Nanobody designs against a DUF465 protein

The target was a DUF465 domain-containing protein from Pseudomonadota: MTVESIAVSNNQPVELFDARSRIAHLEAKVEQADYLLAEALDSSVDYEDMLRKMQMAQKTLKEALGQERELMRLA

The starting nanobody, numbered sequentially along its chain, was: QVQLVESGGGLVQAGGSLRLSCAASGFTFPPLLMAWYRQAPGKEREWVAAIVVRRGSTKYADSVKGRFTISRDNAKNTVYLQMNSLKPEDTAVYYCYVLSYDDYWGQGTQVTVSA

Predicted complex (target, then binder):
């Protein structure tokens, strides 16, 4: 059995211990970044605004990678 | 380690053409945007053109629209700037910029357009 749930309290961080939950979290972060990239292309008033939105997408992906690297280190 | 290798600058007569290249390597995840900036003596660095890597969408500063074309090699993280109908006002150091895990800048390549 590879499924493991560790949600013990309502305030536990979203750090579930099975692969499906971690994949879902990463997918949500990628989707958030993709939305920001689409908004940068479609809704920006000038290049500076577009760049700012793309940098927000970059930050979202950096946070997701950093969070995964920390989880892998603890495992 | 990330490396940006710029080339293609030089001296050209007004009305002439140049093609700049920026070969980018060593990224830990794909670039989001690749762009060219330029800086003339005594002026602030200004944006020239950008390509959004995932979509291939391009954008240009008004001063170069219709004369410059940014493009990217499909197989590599290499960005180009085709510069046509060059004017003395285009004289500057041209910098490659890559938005990836971090922001990266090239060392610059000099473009000089003589009357």
């Amino acid at each position: 059995m590879t499924v493991e749930s560790i949600a013990v309290s309502n305030n536990q961080p979203v750090e579930l211990f099975d692969a499906r939950s971690r994949i879902a979290h990463l997918e949500a972060k990628v989707e958030q970044a993709d939305y920001l990239l689409a908004e940068a292309l479609d809704s920006s008033v000038d290049y500076e605004d577009m760049l700012r939105k793309m940098q927000m997408a970059q930050k979202t992906l950096k946070e997701a990678l950093g969070q995964e690297r920390e989880l892998m280190r603890l495992a | 380690q990330v490396q940006l290798v710029e080339s293609g600058g030089g001296l050209v007569q007004a009305g002439g053409s140049l093609r700049l290249s920026c070969a980018a390597s060593g990224f830990t995840f794909p670039p989001l945007l690749m762009a060219w900036y330029r800086q003339a003596p005594g002026k602030e660095r200004e944006w020239v053109a950008a390509i959004v890597v995932r979509r291939g969408s391009t954008k240009y500063a008004d001063s170069v629209k219709g004369r410059f074309t940014i493009s990217r090699d499909n197989a590599k993280n290499t960005v180009y700037l085709q510069m046509n109908s060059l004017k003395p006002e285009d004289t500057a150091v041209y910098y490659c910029y890559v938005l990836s895990y971090d922001d990266y800048w090239g060392q610059g390549t000099q473009v000089t357009v003589s009357a």

All structures and changes in binding were predicted computationally, with nothing measured at the bench.

In the first design, L32->F with L99->K reduced predicted binding. The binder's L32, in CDR1, had rested against target L37, Q58 and L61, and L99, in CDR3, against target M54, Q55 and Q58. The variant could not be placed reliably, though burying a lysine's charge was a plausible cost.

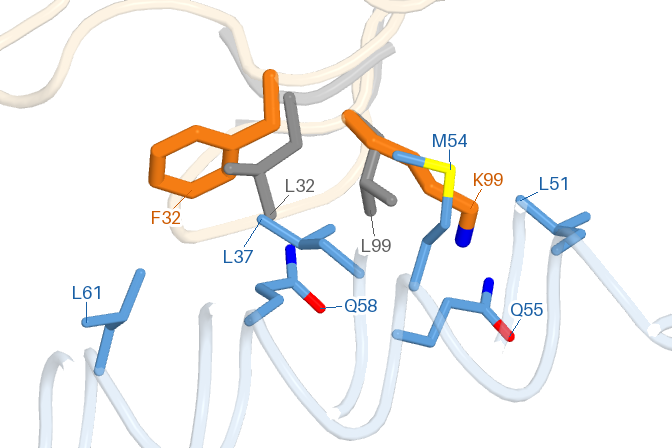
L32->F and L99->K on the parent's pose near target L37, M54, Q58 and L61, with old side chains gray, new ones orange and target residues blue. Each close-up shows one of several predicted models, with close polar atoms joined by dashes; some don't hold up in repeat predictions, and the text doesn't count them.

The variant with L32->F and V52->R was predicted to bind far more weakly than the parent sequence. V52, in CDR2, had touched target L41 and M54, greasy neighbors that probably suited a long, charged arginine poorly. No dependable pose emerged to check this.

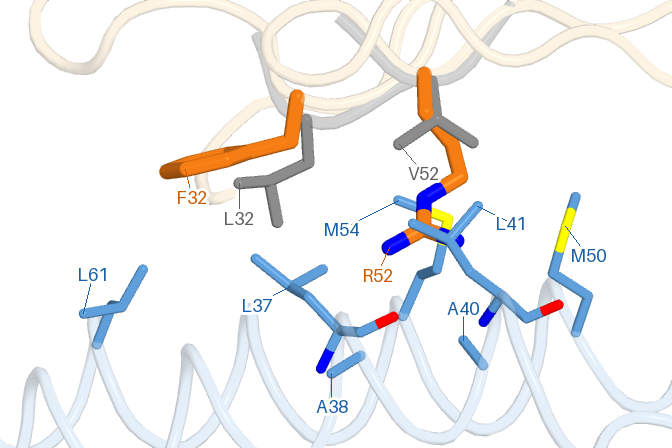
L32->F and V52->R on the parent's pose near target L37, L41, M54 and L61.

With L32->F and D103->N, predicted affinity increased, and this design became the parent sequence. F32 kept target L61 and traded L37 and Q58 for V30 and L65, a more uniformly hydrophobic setting for a ring. In CDR3, N103 preserved the hydrogen bond to target Q58 while shedding a charge. Either swap could have supplied the gain.

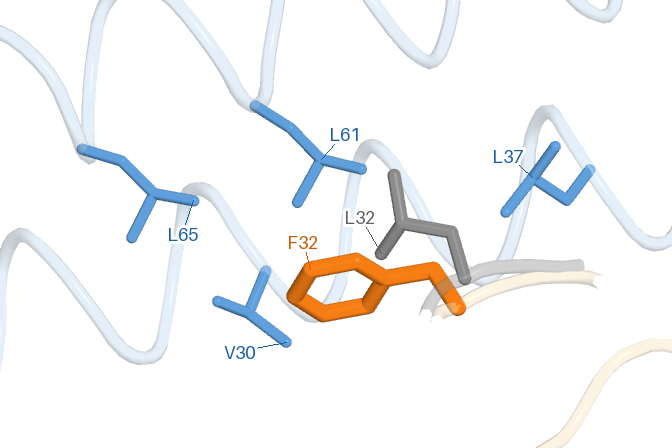
L32->F in the new pose, with target V30, L37, L61 and L65.

The CDR3 swaps L99->I and Y101->F weakened modelled binding. I99 still met target M54 and Q58. Y101 had lain against target K62, L65 and R69, hydrogen bonding to R69, whereas F101, lacking the hydroxyl, lay against L61 and L65. The lost bond or isoleucine's different branching may have mattered.

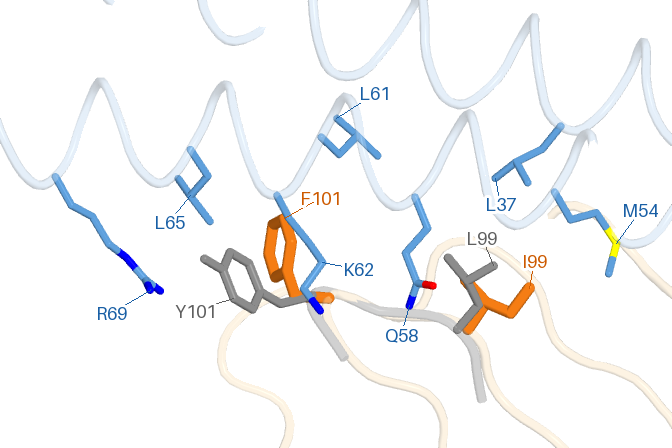
L99->I and Y101->F with target M54, Q58, L61, K62, L65 and R69.

For the design with P31->I and N103->D, predicted binding strength shrank. Neither residue at CDR1 position 31 held a steady contact, and D103 hydrogen bonded to target Q55 as well as Q58. The contacts did not explain the loss, although removing proline may have loosened the loop.

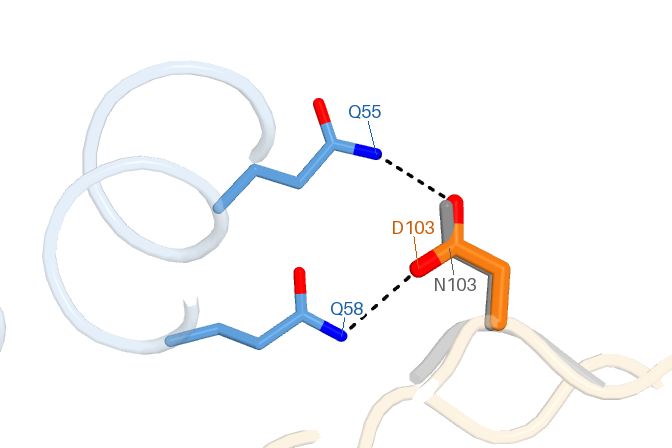
N103->D in the new pose, with target Q55 and Q58.

Combining L33->V with Y101->F lowered predicted binding. The smaller valine in CDR1 still reached target L37 and M54. F101, however, touched only target L61, giving up tyrosine's contacts with Q58, K62, L65 and R69, which suggested a looser CDR3 grip.

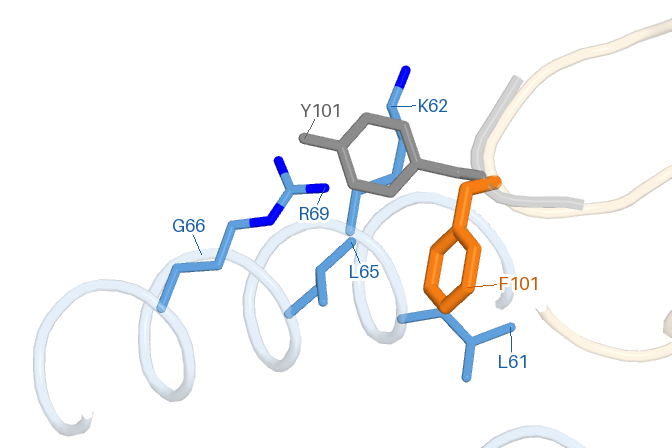
Y101->F with target L61, K62, L65 and R69.

Against the parent sequence, the L33->F and N103->D variant was computed to bind far more weakly, and it had no trustworthy pose. The ring may have been too bulky for leucine's place against target L37 and M54, although restoring a charge beside target Q58 could also have contributed.

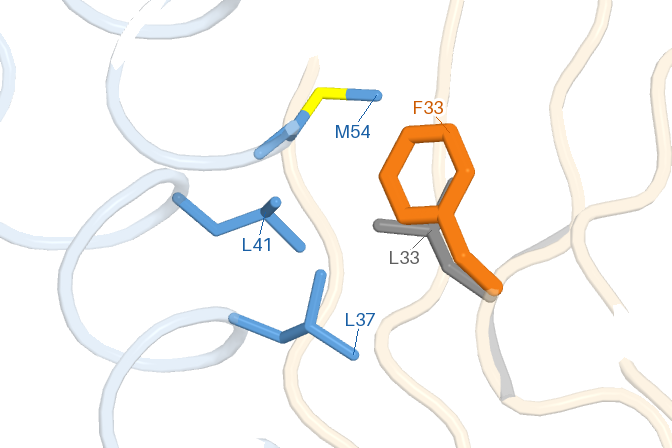
L33->F on the parent's pose near target L37, L41 and M54.

As a result of V52->H and R54->S, both in CDR2, predicted affinity rose, and both swaps were carried forward. V52 had offered only nonpolar contact with target L37 and L41. H52 lay against L37 and A38 and hydrogen bonded to both the side chain and backbone of target D34. S54 gave up arginine's salt bridge to target E31 and also bonded to D34. Compact hydrogen bond donors seemed to suit this acidic spot on the helix.

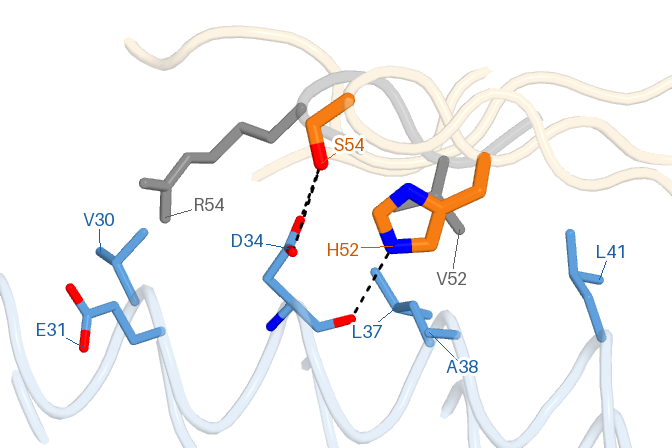
V52->H and R54->S with target E31, D34, L37, A38 and L41.

On the new parent sequence, L99->I with Y101->F greatly weakened predicted binding. L99 had sat against target L37 and M54, and Y101 against K62 and L65. With no reliable placement of the variant, it was unclear why this pair cost more than before.

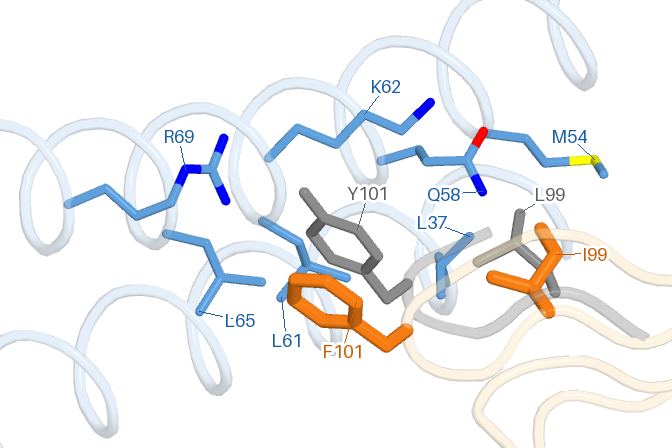
L99->I and Y101->F on the parent's pose near target L37, M54, K62 and L65.

For H52->E with Y101->D, modelled binding strength fell sharply, and the nanobody docked differently. E52 touched target L41 and lost the bonds to D34, whose negative charge would be expected to repel it. D101, without a ring to lay against the helix, only grazed target Q58 and K62.

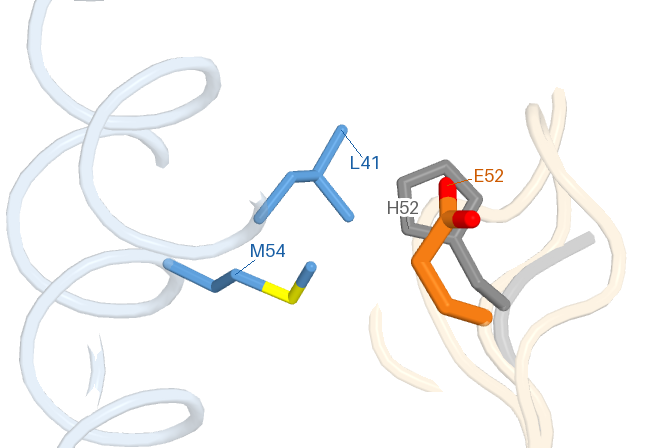
H52->E in the new pose, with target L41 and M54.

The swaps I51->R and D102->H left predicted binding about the same, so the parent sequence stayed. CDR2 position 51 only brushed target L41 with either side chain. In CDR3, H102 lost a backbone hydrogen bond to target Q58. Gains elsewhere, including a salt bridge from binder R55 to target E31, may have offset the losses.

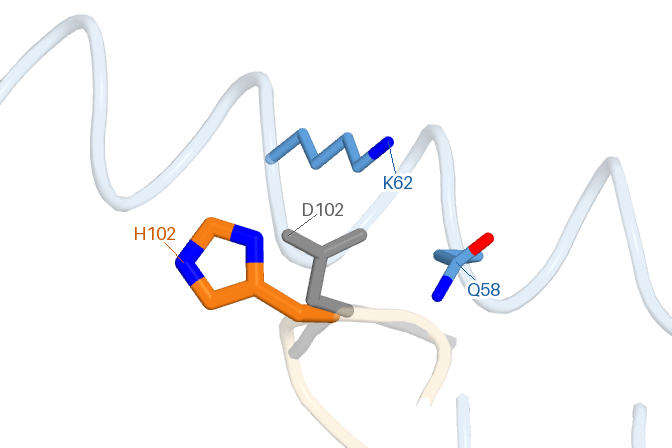
D102->H with target Q58 and K62.

The design with F29->S and Y101->F was predicted to bind more tightly and became the parent sequence. In CDR1, S29 let go of target L65. F101 now lay against target V30, L61 and L65 and retained the backbone hydrogen bond to Q58. Since Y101->F had appeared in losing designs that kept F29, removing that ring may have freed the hydrophobic patch for F101. Those designs carried other swaps too, so this remained an inference.

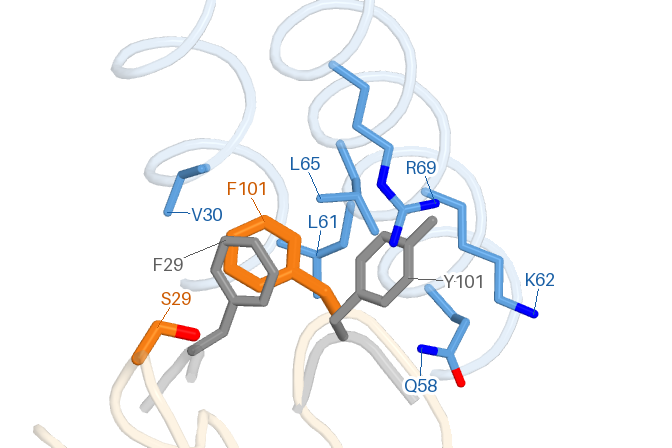
F29->S and Y101->F with target V30, Q58, L61 and L65.

With H52->V and N103->E, predicted affinity dropped steeply, and no convincing pose remained. Valine could not reproduce histidine's hydrogen bonds to target D34, while glutamate added length and charge where N103 had bonded to target Q58. Either could have been responsible.

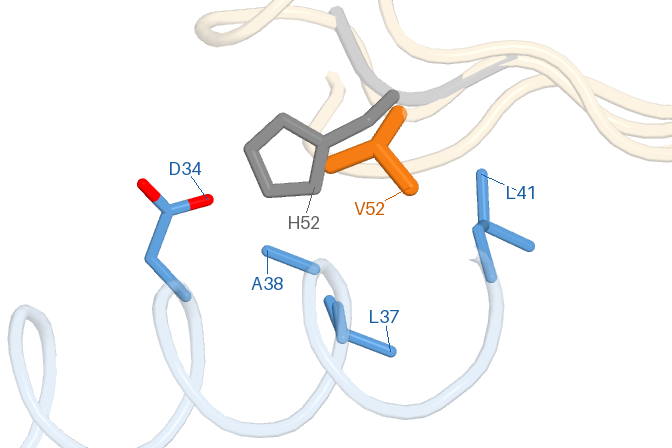
H52->V on the parent's pose near target D34, L37, A38 and L41.

Together, I51->F and H52->Y severely weakened modelled binding and left the pose uncertain. Position 51 had been peripheral, so my suspicion fell on tyrosine, probably too long for histidine's niche by target D34, L37 and A38. F51 might also have disturbed the nanobody's own packing.

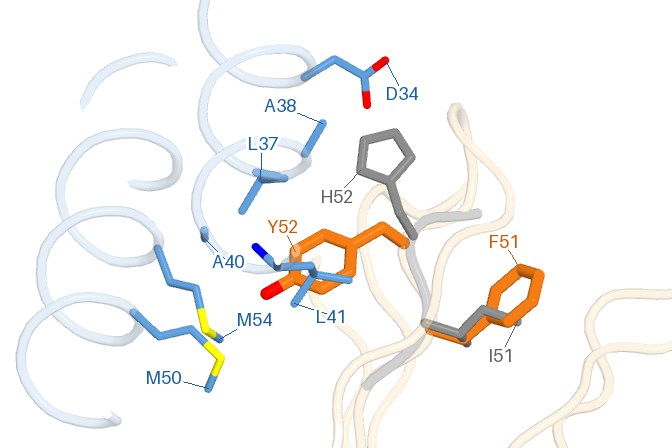
I51->F and H52->Y on the parent's pose near target D34, L37, A38 and L41.

For the S100->A and F101->G variant, predicted binding strength shrank greatly. In CDR3, A100 lost the backbone hydrogen bond to target Q58, and G101 merely skimmed target L61, K62 and L65. Glycine removed the ring and probably made the loop floppier. The bond from framework Y37 to target Y47 disappeared as well.

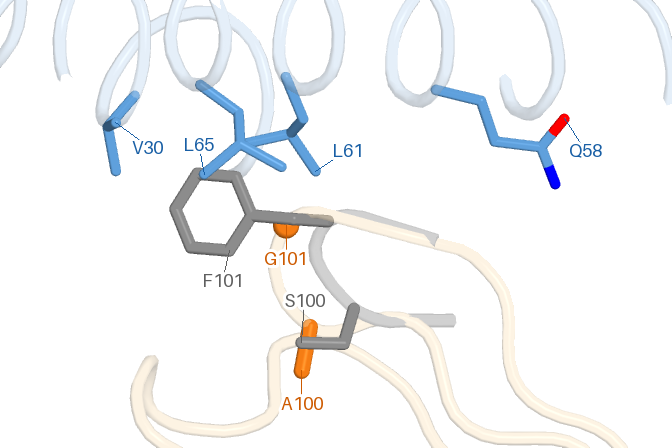
S100->A and F101->G with target V30, Q58, L61 and L65.

Pairing F32->M with K59->S cut predicted binding heavily, with no reliable pose. F32 had covered target V30, L37 and L61, which flexible methionine may have fitted less well. K59, in CDR2, had stretched along target L41 and M50 and bonded to the backbone of S44, a reach serine was unlikely to match.

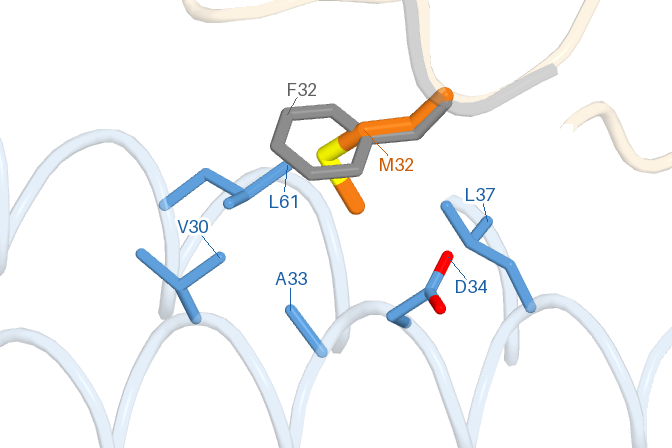
F32->M on the parent's pose near target V30, L37 and L61.

The best design carried F29->S, L32->F, V52->H, R54->S, Y101->F and D103->N. It was predicted to bind far better than the start, with moderate confidence in its modelled interface.

Its sequence was: QVQLVESGGGLVQAGGSLRLSCAASGFTSPPFLMAWYRQAPGKEREWVAAIHVSRGSTKYADSVKGRFTISRDNAKNTVYLQMNSLKPEDTAVYYCYVLSFDNYWGQGTQVTVSA

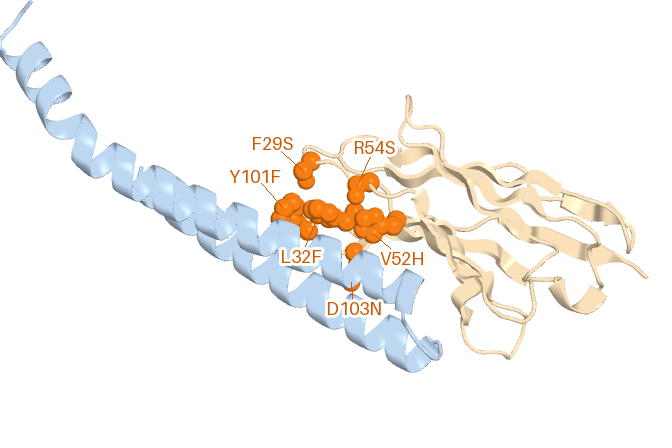
The final complex, with the target pale blue, the binder pale orange and side chains that differ from the start as orange spheres.

Overall, the predictions favored a binder that covered the target's hydrophobic helical surface and hydrogen bonded to the polar residues beside it. That meant phenylalanines at binder positions 32 and 101 against target V30 and L61, with a small residue at 29 accompanying F101, and leucines at 33 and 99 over target L37, L41 and M54. On the polar side, they favored histidine at 52 and serine at 54 for target D34, asparagine at 103 and the CDR3 backbone for target Q58, and a long lysine at 59. Framework Y37 and W47, never varied, held target Y47.

The predictions disfavored designs with arginine, glutamate or tyrosine at 52, aspartate or glycine at 101, an acid at 103, or a replacement for leucine at 33 or 99. Because every swap came with a partner, these preferences applied most securely to the combinations tried.